Interviewer: How does a small protein grip a site where exposed strand backbone and hydrophobic side chains lie among many charges? Our target is a KH domain-containing protein from Halobacteria, and the design is a 67-residue minibinder.

The target sequence is: MTKEPIEVLDDLANQVADEFEAYRQPDEFKDVSLVIENSDEERPTLIVHVDREDAESLADRIEEFLREHGARTERERHSATDVRVLATVD

The starting binder is: GYYIRVLERSEDGRLRLVVIRDDVEYRVTARGNILYVNRPPAPVTPEVLRAIRAALRNPDEDEFYYQ

In silico complex, binder last:
């Protein structure tokens, strides 16, 4: 029985949340946010929003973690402190 | 500014909500620390995320207006 991509991304999101918990505390949640976007026409995507002064460095760690767990990743840079990591699975 | 309205609070802790910013409407389900956005009309920005999280810290209210 094969998991659907959305289910795999849900598992991955929870793993990222656990691994990077220090950056997601409720009162400081602006640093890292986890979003799953679903569409009828494209594969679902896990988006990790990183909003902090060392965003590129943290994004590097998050991408490595996601790739080690089977995801393909891309990065969208909006500013030096506002980076998004996009993850998809087959 | 933002308008946020909680549409449903499930027994298992899930919330369904709508966020409107600049005529863009996001339909969001929140579960734990993860947001699920179905068929978003535009990418979710950090500003929208901050507004959602601020609203979620006020569980006694179902309607929020932010700058």
């Amino acid at each position: 029985m094969t998991k659907e991509p959305i289910e795999v991304l849900d598992d991955l999101a929870n793993q990222v949340a656990d691994e990077f918990e220090a950056y997601r505390q409720p009162d400081e949640f602006k640093d890292v946010s986890l979003v799953i976007e679903n569409s009828d026409e494209e594969r679902p995507t896990l988006i990790v929003h990183v909003d902090r002064e060392d965003a590129e460095s943290l994004a590097d760690r998050i991408e490595e973690f996601l790739r080690e767990h089977g995801a393909r990743t891309e990065r969208e840079r909006h500013s030096a402190t506002d980076v998004r990591v996009l993850a998809t699975v087959d | 500014g933002y308008y946020i309205r909680v549409l449903e609070r499930s027994e298992d802790g899930r919330l369904r909500l709508v966020v409107i910013r600049d005529d863009v409407e996001y339909r969001v389900t929140a579960r734990g620390n993860i947001l699920y956005v179905n068929r978003p009309p535009a990418p979710v920005t950090p500003e929208v995320l901050r507004a959602i999280r601020a609203a979620l810290r006020n569980p006694d209210e179902d309607e929020f207006y932010y700058q």

Designer: All structures and effects here are computed, and none has been confirmed by experiment. Initially, the binder's fourth strand pairs backbone to backbone with the target strand from L34 to N38. The binder's helix lies alongside, reaching target F29, V35, H49 and D51.

Interviewer: The first trial edits the binder with R31→H/I34→L/P43→Q/L49→A. What happens?

Designer: The predicted effect is strongly negative, and no reliable pose emerges. Binder R31 had a salt bridge to target D10, I34 rested against target A13, N14, L34 and I36, and L49 covered target S33, V35 and H49. Disturbing these together may remove too much support.

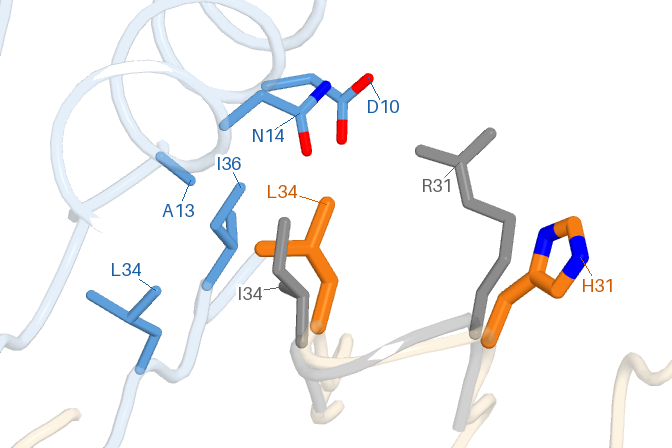
Binder edits I34→L and R31→H near target D10, A13, N14, L34 and I36, with old side chains gray, new ones orange and target residues blue. Each close-up shows one of several predicted models, with close polar atoms joined by dashes; the text follows the consensus of the predictions, so the two can differ.

Interviewer: What about L35→Y/R39→N/P46→L?

Designer: The predicted effect is positive, making this the baseline, the design that edits now build on. Binder Y35 keeps the strand pairing and adds contact with target V35. In the binder's loop, N39 trades a salt bridge with target D40 for a hydrogen bond to its backbone. In the helix, L46 reaches target D51 and D82, where proline only grazed the surface. Broader coverage may explain the gain, though no edit is isolated.

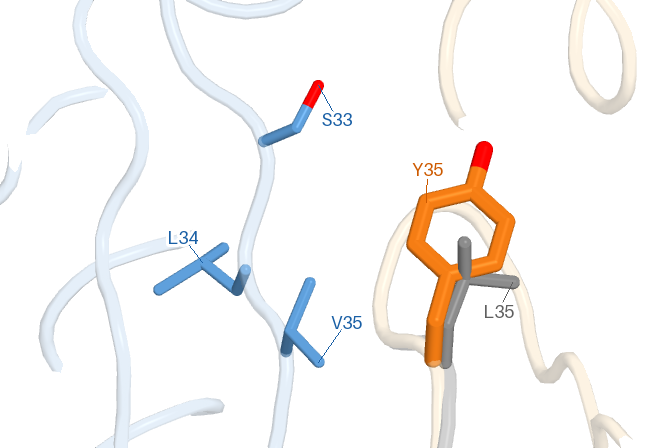
Binder L35→Y beside target S33, L34 and V35.

Interviewer: And L46→T/L49→D/R57→E, all in the helix?

Designer: A large negative effect is predicted, with no dependable pose. Binder L46 lay against target D51 and D82, and L49 against target V35 and H49, while R57 hardly met the target. Making both leucines polar probably strips the helix of its hydrophobic footing.

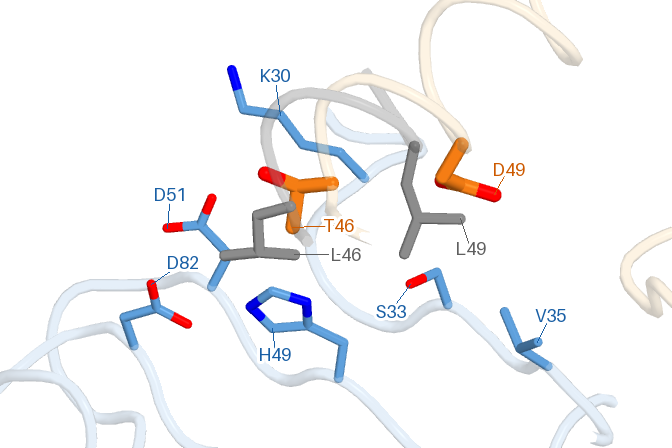
Binder L46→T and L49→D near target K30, S33, V35, H49, D51 and D82.

Interviewer: How does Y36→R/L46→D fare?

Designer: Its predicted effect is sharply negative. Binder R36 exchanges tyrosine's hydrogen bond to target D10 for a salt bridge, but leaves target I36. Binder D46 pairs with target R84 while approaching the like charge of D82, and binder R50 loses its bridge to target D51. The new ion pairs apparently cannot cover those costs.

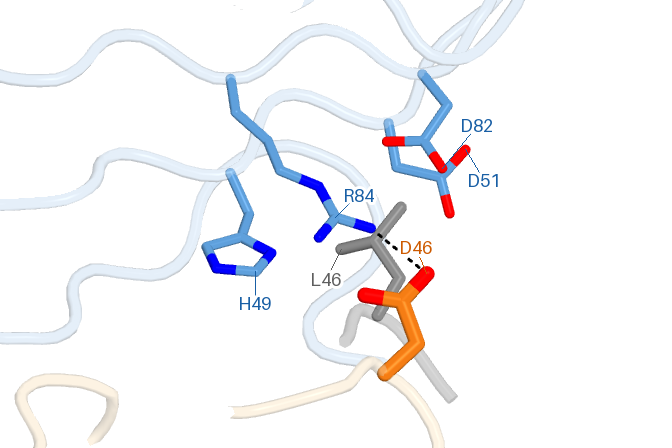
Binder L46→D among target H49, D51, D82 and R84.

Interviewer: What comes of L15→V/N38→D, both in strands?

Designer: The predicted effect is positive, and both edits enter the baseline. Binder position 15 has no lasting target contact, and position 38 only brushes target N38 before and after. The contacts do not explain this gain.

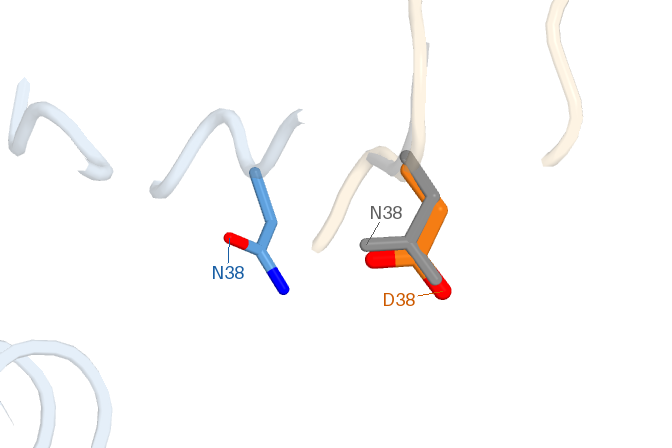
Binder N38→D beside target N38.

Interviewer: Next is I34→W/D38→Q/L46→P/F64→L.

Designer: That gives a heavily negative predicted effect and no trustworthy pose. Tryptophan may be too bulky where binder I34 met target A13, N14 and L34, and proline gives up the leucine that reached target H49, D51 and D82. Binder positions 38 and 64 had little or no contact to lose.

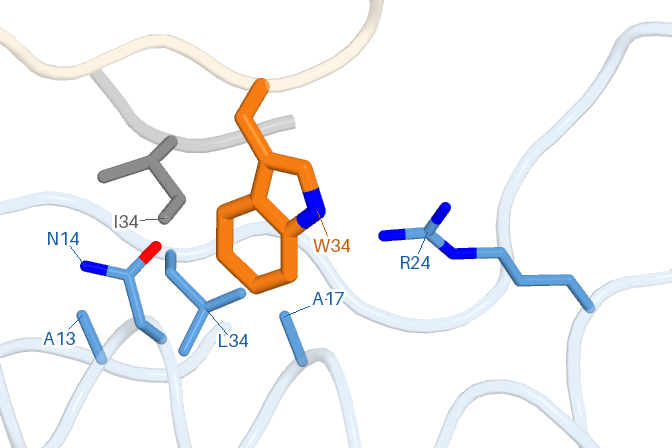
Binder I34→W, with the variant laid onto the earlier pose, near target A13, N14, A17, R24 and L34.

Interviewer: What about Y2→I/V18→T/R53→F/Q67→N?

Designer: Here the predicted effect is positive, and all four carry into the baseline. Binder R53 hydrogen-bonded to target S33, whereas F53 settles against target E28 and F29, a loop surface suited to an aromatic ring. Binder N33 also gains a hydrogen bond to target R24, while losing its backbone pairing with target L34. Only position 53 among those edited touches the target, so it is a plausible but unproven cause.

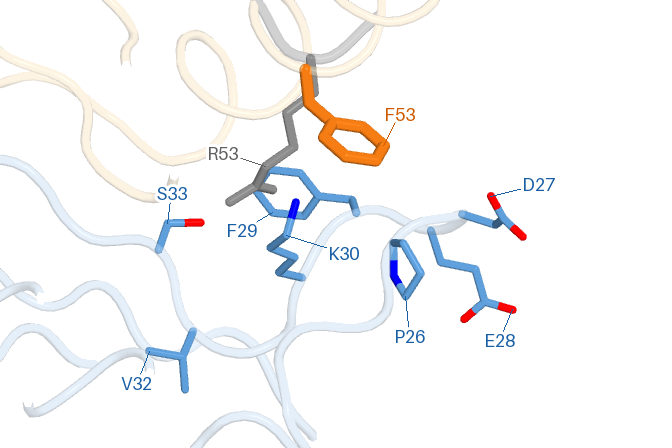
Binder R53→F beside target P26, D27, E28, F29, K30, V32 and S33.

Interviewer: And D38→Q/L49→T?

Designer: The predicted effect is negative by a wide margin. Binder Q38 gains hydrogen bonds to target N38 and D40, and T49 gains one to target H49. But threonine loses leucine's contact with target F29 and V35, and binder F53 slips off the target loop. Hydrophobic coverage seems worth more here than added hydrogen bonds.

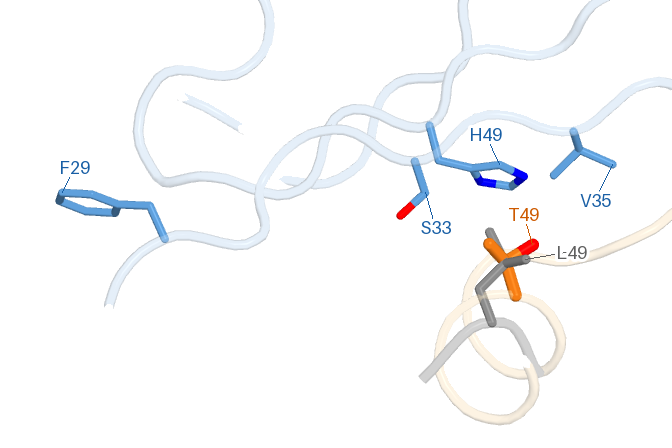
Binder L49→T near target F29, S33, V35 and H49.

Interviewer: What do the loop edits N39→A/P43→L do?

Designer: Their predicted effect is large and negative. Binder A39 loses asparagine's backbone pairing with target N38 and its hydrogen bond to the backbone of D40, while L43 finds no lasting contact. Alanine can form backbone bonds too, so the loss suggests the loop has shifted.

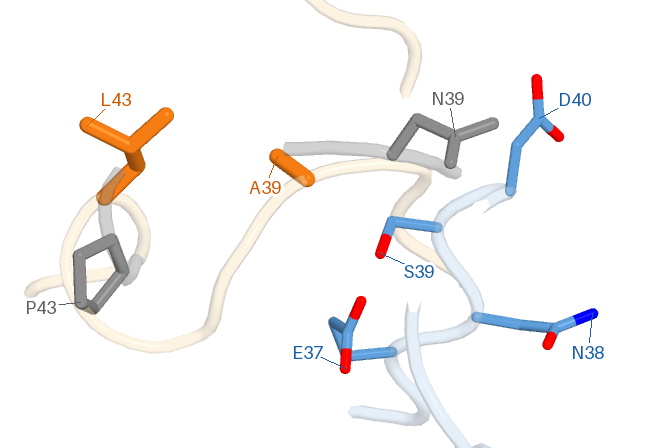
Binder N39→A and P43→L near target E37, N38, S39 and D40.

Interviewer: How about V44→A/L46→Q?

Designer: Strongly negative is the predicted effect. Binder position 44 loses its backbone hydrogen bond to target R84. Binder Q46 retains target F29 and D51 but lets go of H49 and D82. Both changes appear to loosen the start of the helix.

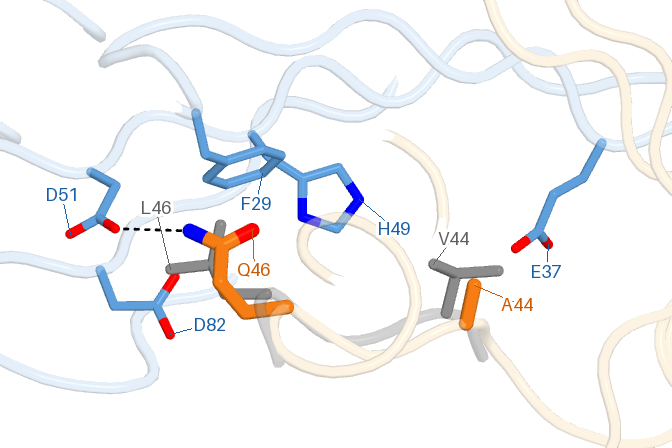
Binder L46→Q and V44→A near target F29, E37, H49, D51 and D82.

Interviewer: Then Y35→M/L46→W/R57→H?

Designer: The prediction is a large negative effect. Binder M35 preserves strand pairing but loses contact with target V35. Binder W46 hydrogen-bonds to target D82 without reproducing leucine's snug fit, so extra bulk need not mean extra coverage. Position 57 loses only a glancing touch on target D27.

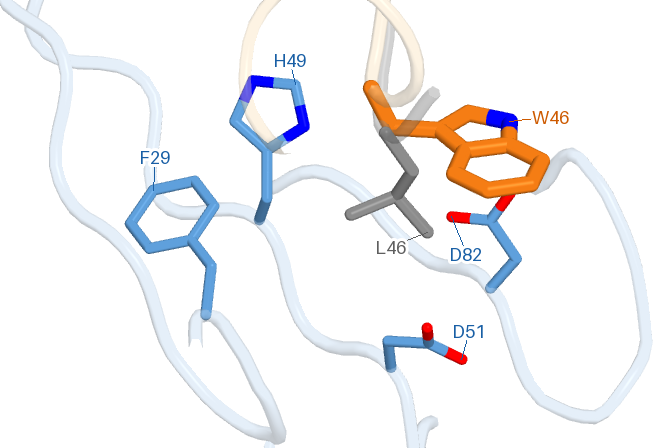
Binder L46→W near target F29, H49, D51 and D82.

Interviewer: What happens with N33→L/R50→M?

Designer: The predicted effect is negative. Binder N33 hydrogen-bonded to target R24 and lay against A17, whereas leucine merely skims the area. Binder M50 still meets target F29 but cannot form arginine's salt bridge with D51. These positions seem to use their polar groups.

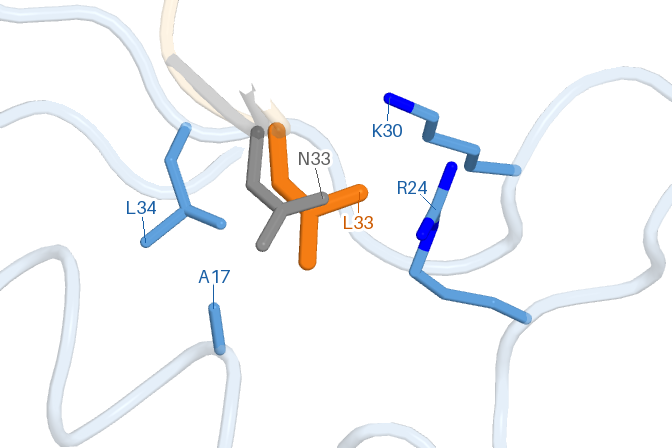
Binder N33→L near target A17, R24, K30 and L34.

Interviewer: And P40→F/P43→A/T45→I, all in the loop before the helix?

Designer: Together they have a strongly negative predicted effect. Binder F40 replaces proline's close fit against target E37 with a backbone hydrogen bond, while A43 and I45 hardly engage. Binder N39 also loses its bond to target D40. Removing both prolines may leave the loop less well shaped.

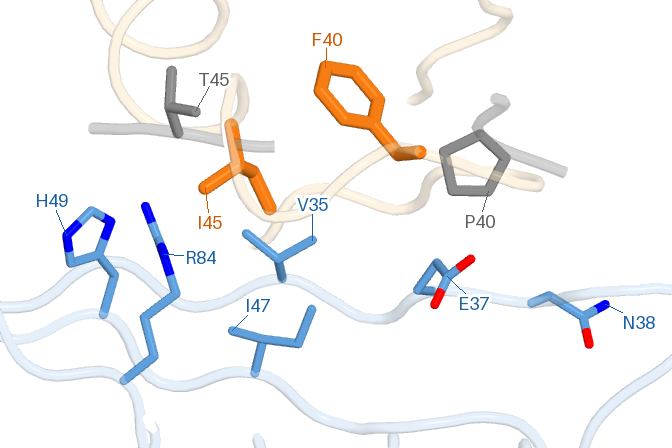
Binder T45→I and P40→F near target V35, E37, N38, I47, H49 and R84.

Interviewer: What about P43→L/L46→V?

Designer: The predicted effect is steeply negative. Binder position 43 remains peripheral, but V46 holds only target F29, giving up H49, D51 and D82. Valine is probably too short to span that patch, though the lost proline may matter too.

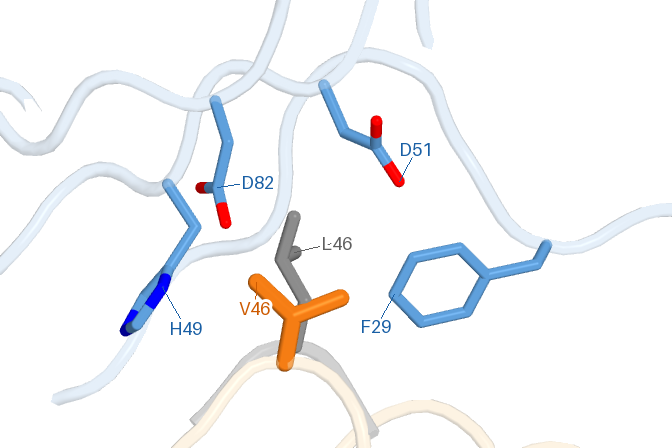
Binder L46→V near target F29, H49, D51 and D82.

Interviewer: Suppose the edits are I34→A/P40→E/L46→V?

Designer: Then the predicted effect is negative. Binder A34 keeps target L34 but no longer reaches A13 or I36, and E40 puts an acid beside target E37. Binder V46 now meets target F29 and D51. The setback is smaller than in the previous trial, so valine's companions evidently matter.

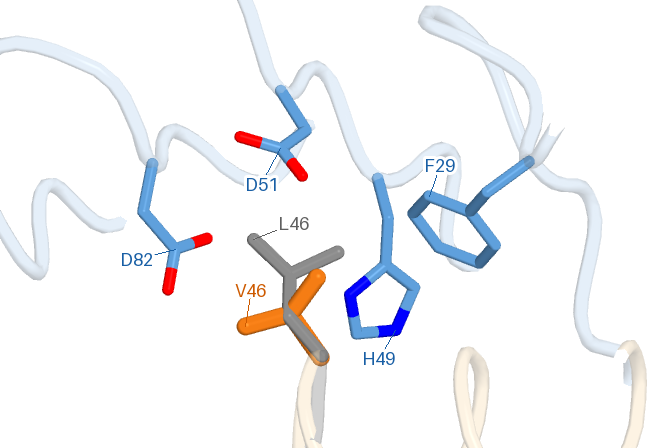
Binder L46→V beside target F29, H49, D51 and D82.

Interviewer: How does Y35→F/L46→D/F53→E do?

Designer: A negative effect is predicted. Binder F35 keeps tyrosine's contacts, suggesting the hydroxyl contributes little to them. Binder D46 bonds to target H49 and R84 but sits near acidic D82, and E53 abandons target E28 and F29 for a hydrogen bond to S33. The helix edits are the likelier cost.

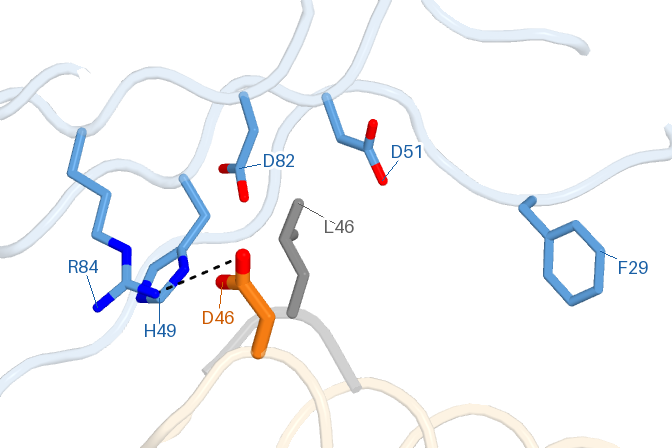
Binder L46→D near target F29, H49, D51, D82 and R84.

Interviewer: What about Y36→F/L46→I?

Designer: The predicted effect comes out negative. Binder F36 stays against target D10 and I36 but lacks the hydroxyl that bonded to D10. Binder I46 meets target F29 and D51 while missing H49 and D82. Isoleucine branches closer to the backbone than leucine, so shape may matter as well as hydrophobicity.

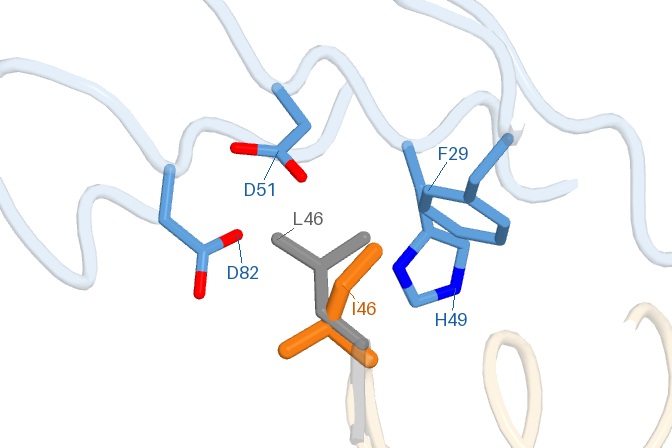
Binder L46→I near target F29, H49, D51 and D82.

Interviewer: And L49→R/R57→K?

Designer: This pair's predicted effect is strongly negative. Binder R49 keeps leucine's neighbors, adds hydrogen bonds to target S33 and H49, and forms a salt bridge with D51. Binder K57 bonds to the backbone of target D27. Yet binder V44 loses target R84, and L46 loses D51. Burying a long, charged side chain may cost more than its bonds return.

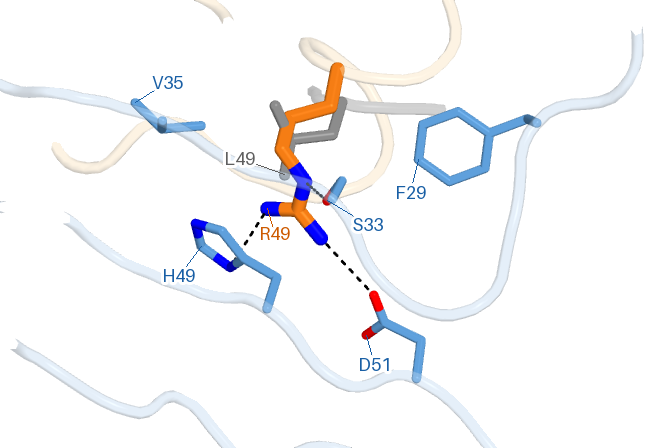
Binder L49→R among target F29, S33, V35, H49 and D51.

Interviewer: What comes of N33→V/N39→Y/L46→D?

Designer: The predicted effect is large and negative. Binder V33 loses the hydrogen bonds to target R24, while Y39 keeps its strand pairing and engages target S39 and D40. Binder D46 bridges to target R84 but lies close to both D51 and D82, where repulsion is likely.

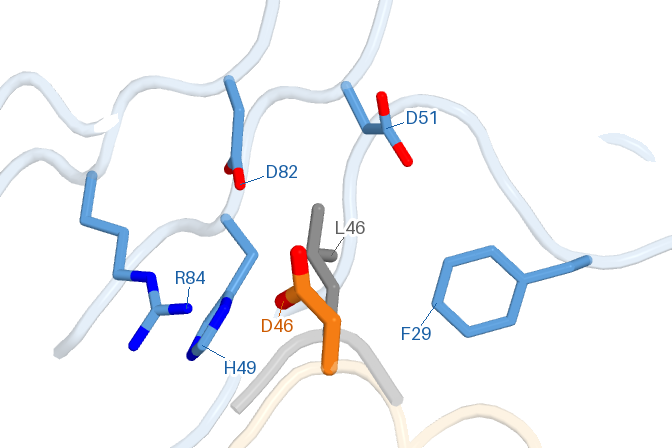
Binder L46→D beside target F29, H49, D51, D82 and R84.

Interviewer: Which design ranks best overall?

Designer: The baseline carrying Y2→I/L15→V/V18→T/L35→Y/N38→D/R39→N/P46→L/R53→F/Q67→N. Its predicted effect relative to the start is strongly positive, and its interface is modelled with confidence.

Its sequence is: GIYIRVLERSEDGRVRLTVIRDDVEYRVTARGNIYYVDNPPAPVTLEVLRAIFAALRNPDEDEFYYN

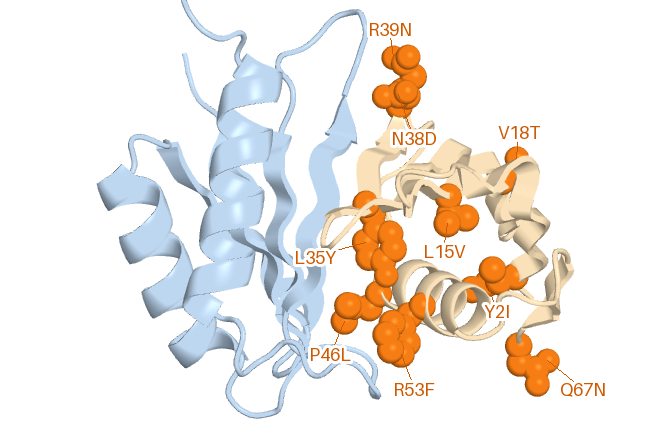
The whole final complex, with the target pale blue, the binder pale orange and side chains that differ from the start as orange spheres.

Interviewer: So what does this target want from a binder?

Designer: The predictions favor backbone pairing from binder positions 35, 37 and 39 to target L34, I36 and N38. Along that strand, they favor isoleucine at 34, an aromatic ring at 35 over target V35, and tyrosine at 36 for target D10. On the helix, they favor leucines at 46 and 49 and phenylalanine at 53, together covering target F29, V35 and H49. Polar support comes from binder N33 to target R24, N39 to D40, and R50 to D51, with binder P40 and V44 holding the loop against target E37 and R84.

They disfavor acids beside target E37, D51 or D82, resizing the leucines, removing the loop prolines, and trading hydrophobic contact for extra hydrogen bonds or salt bridges. Because every trial combines edits, each preference for a single position remains an inference.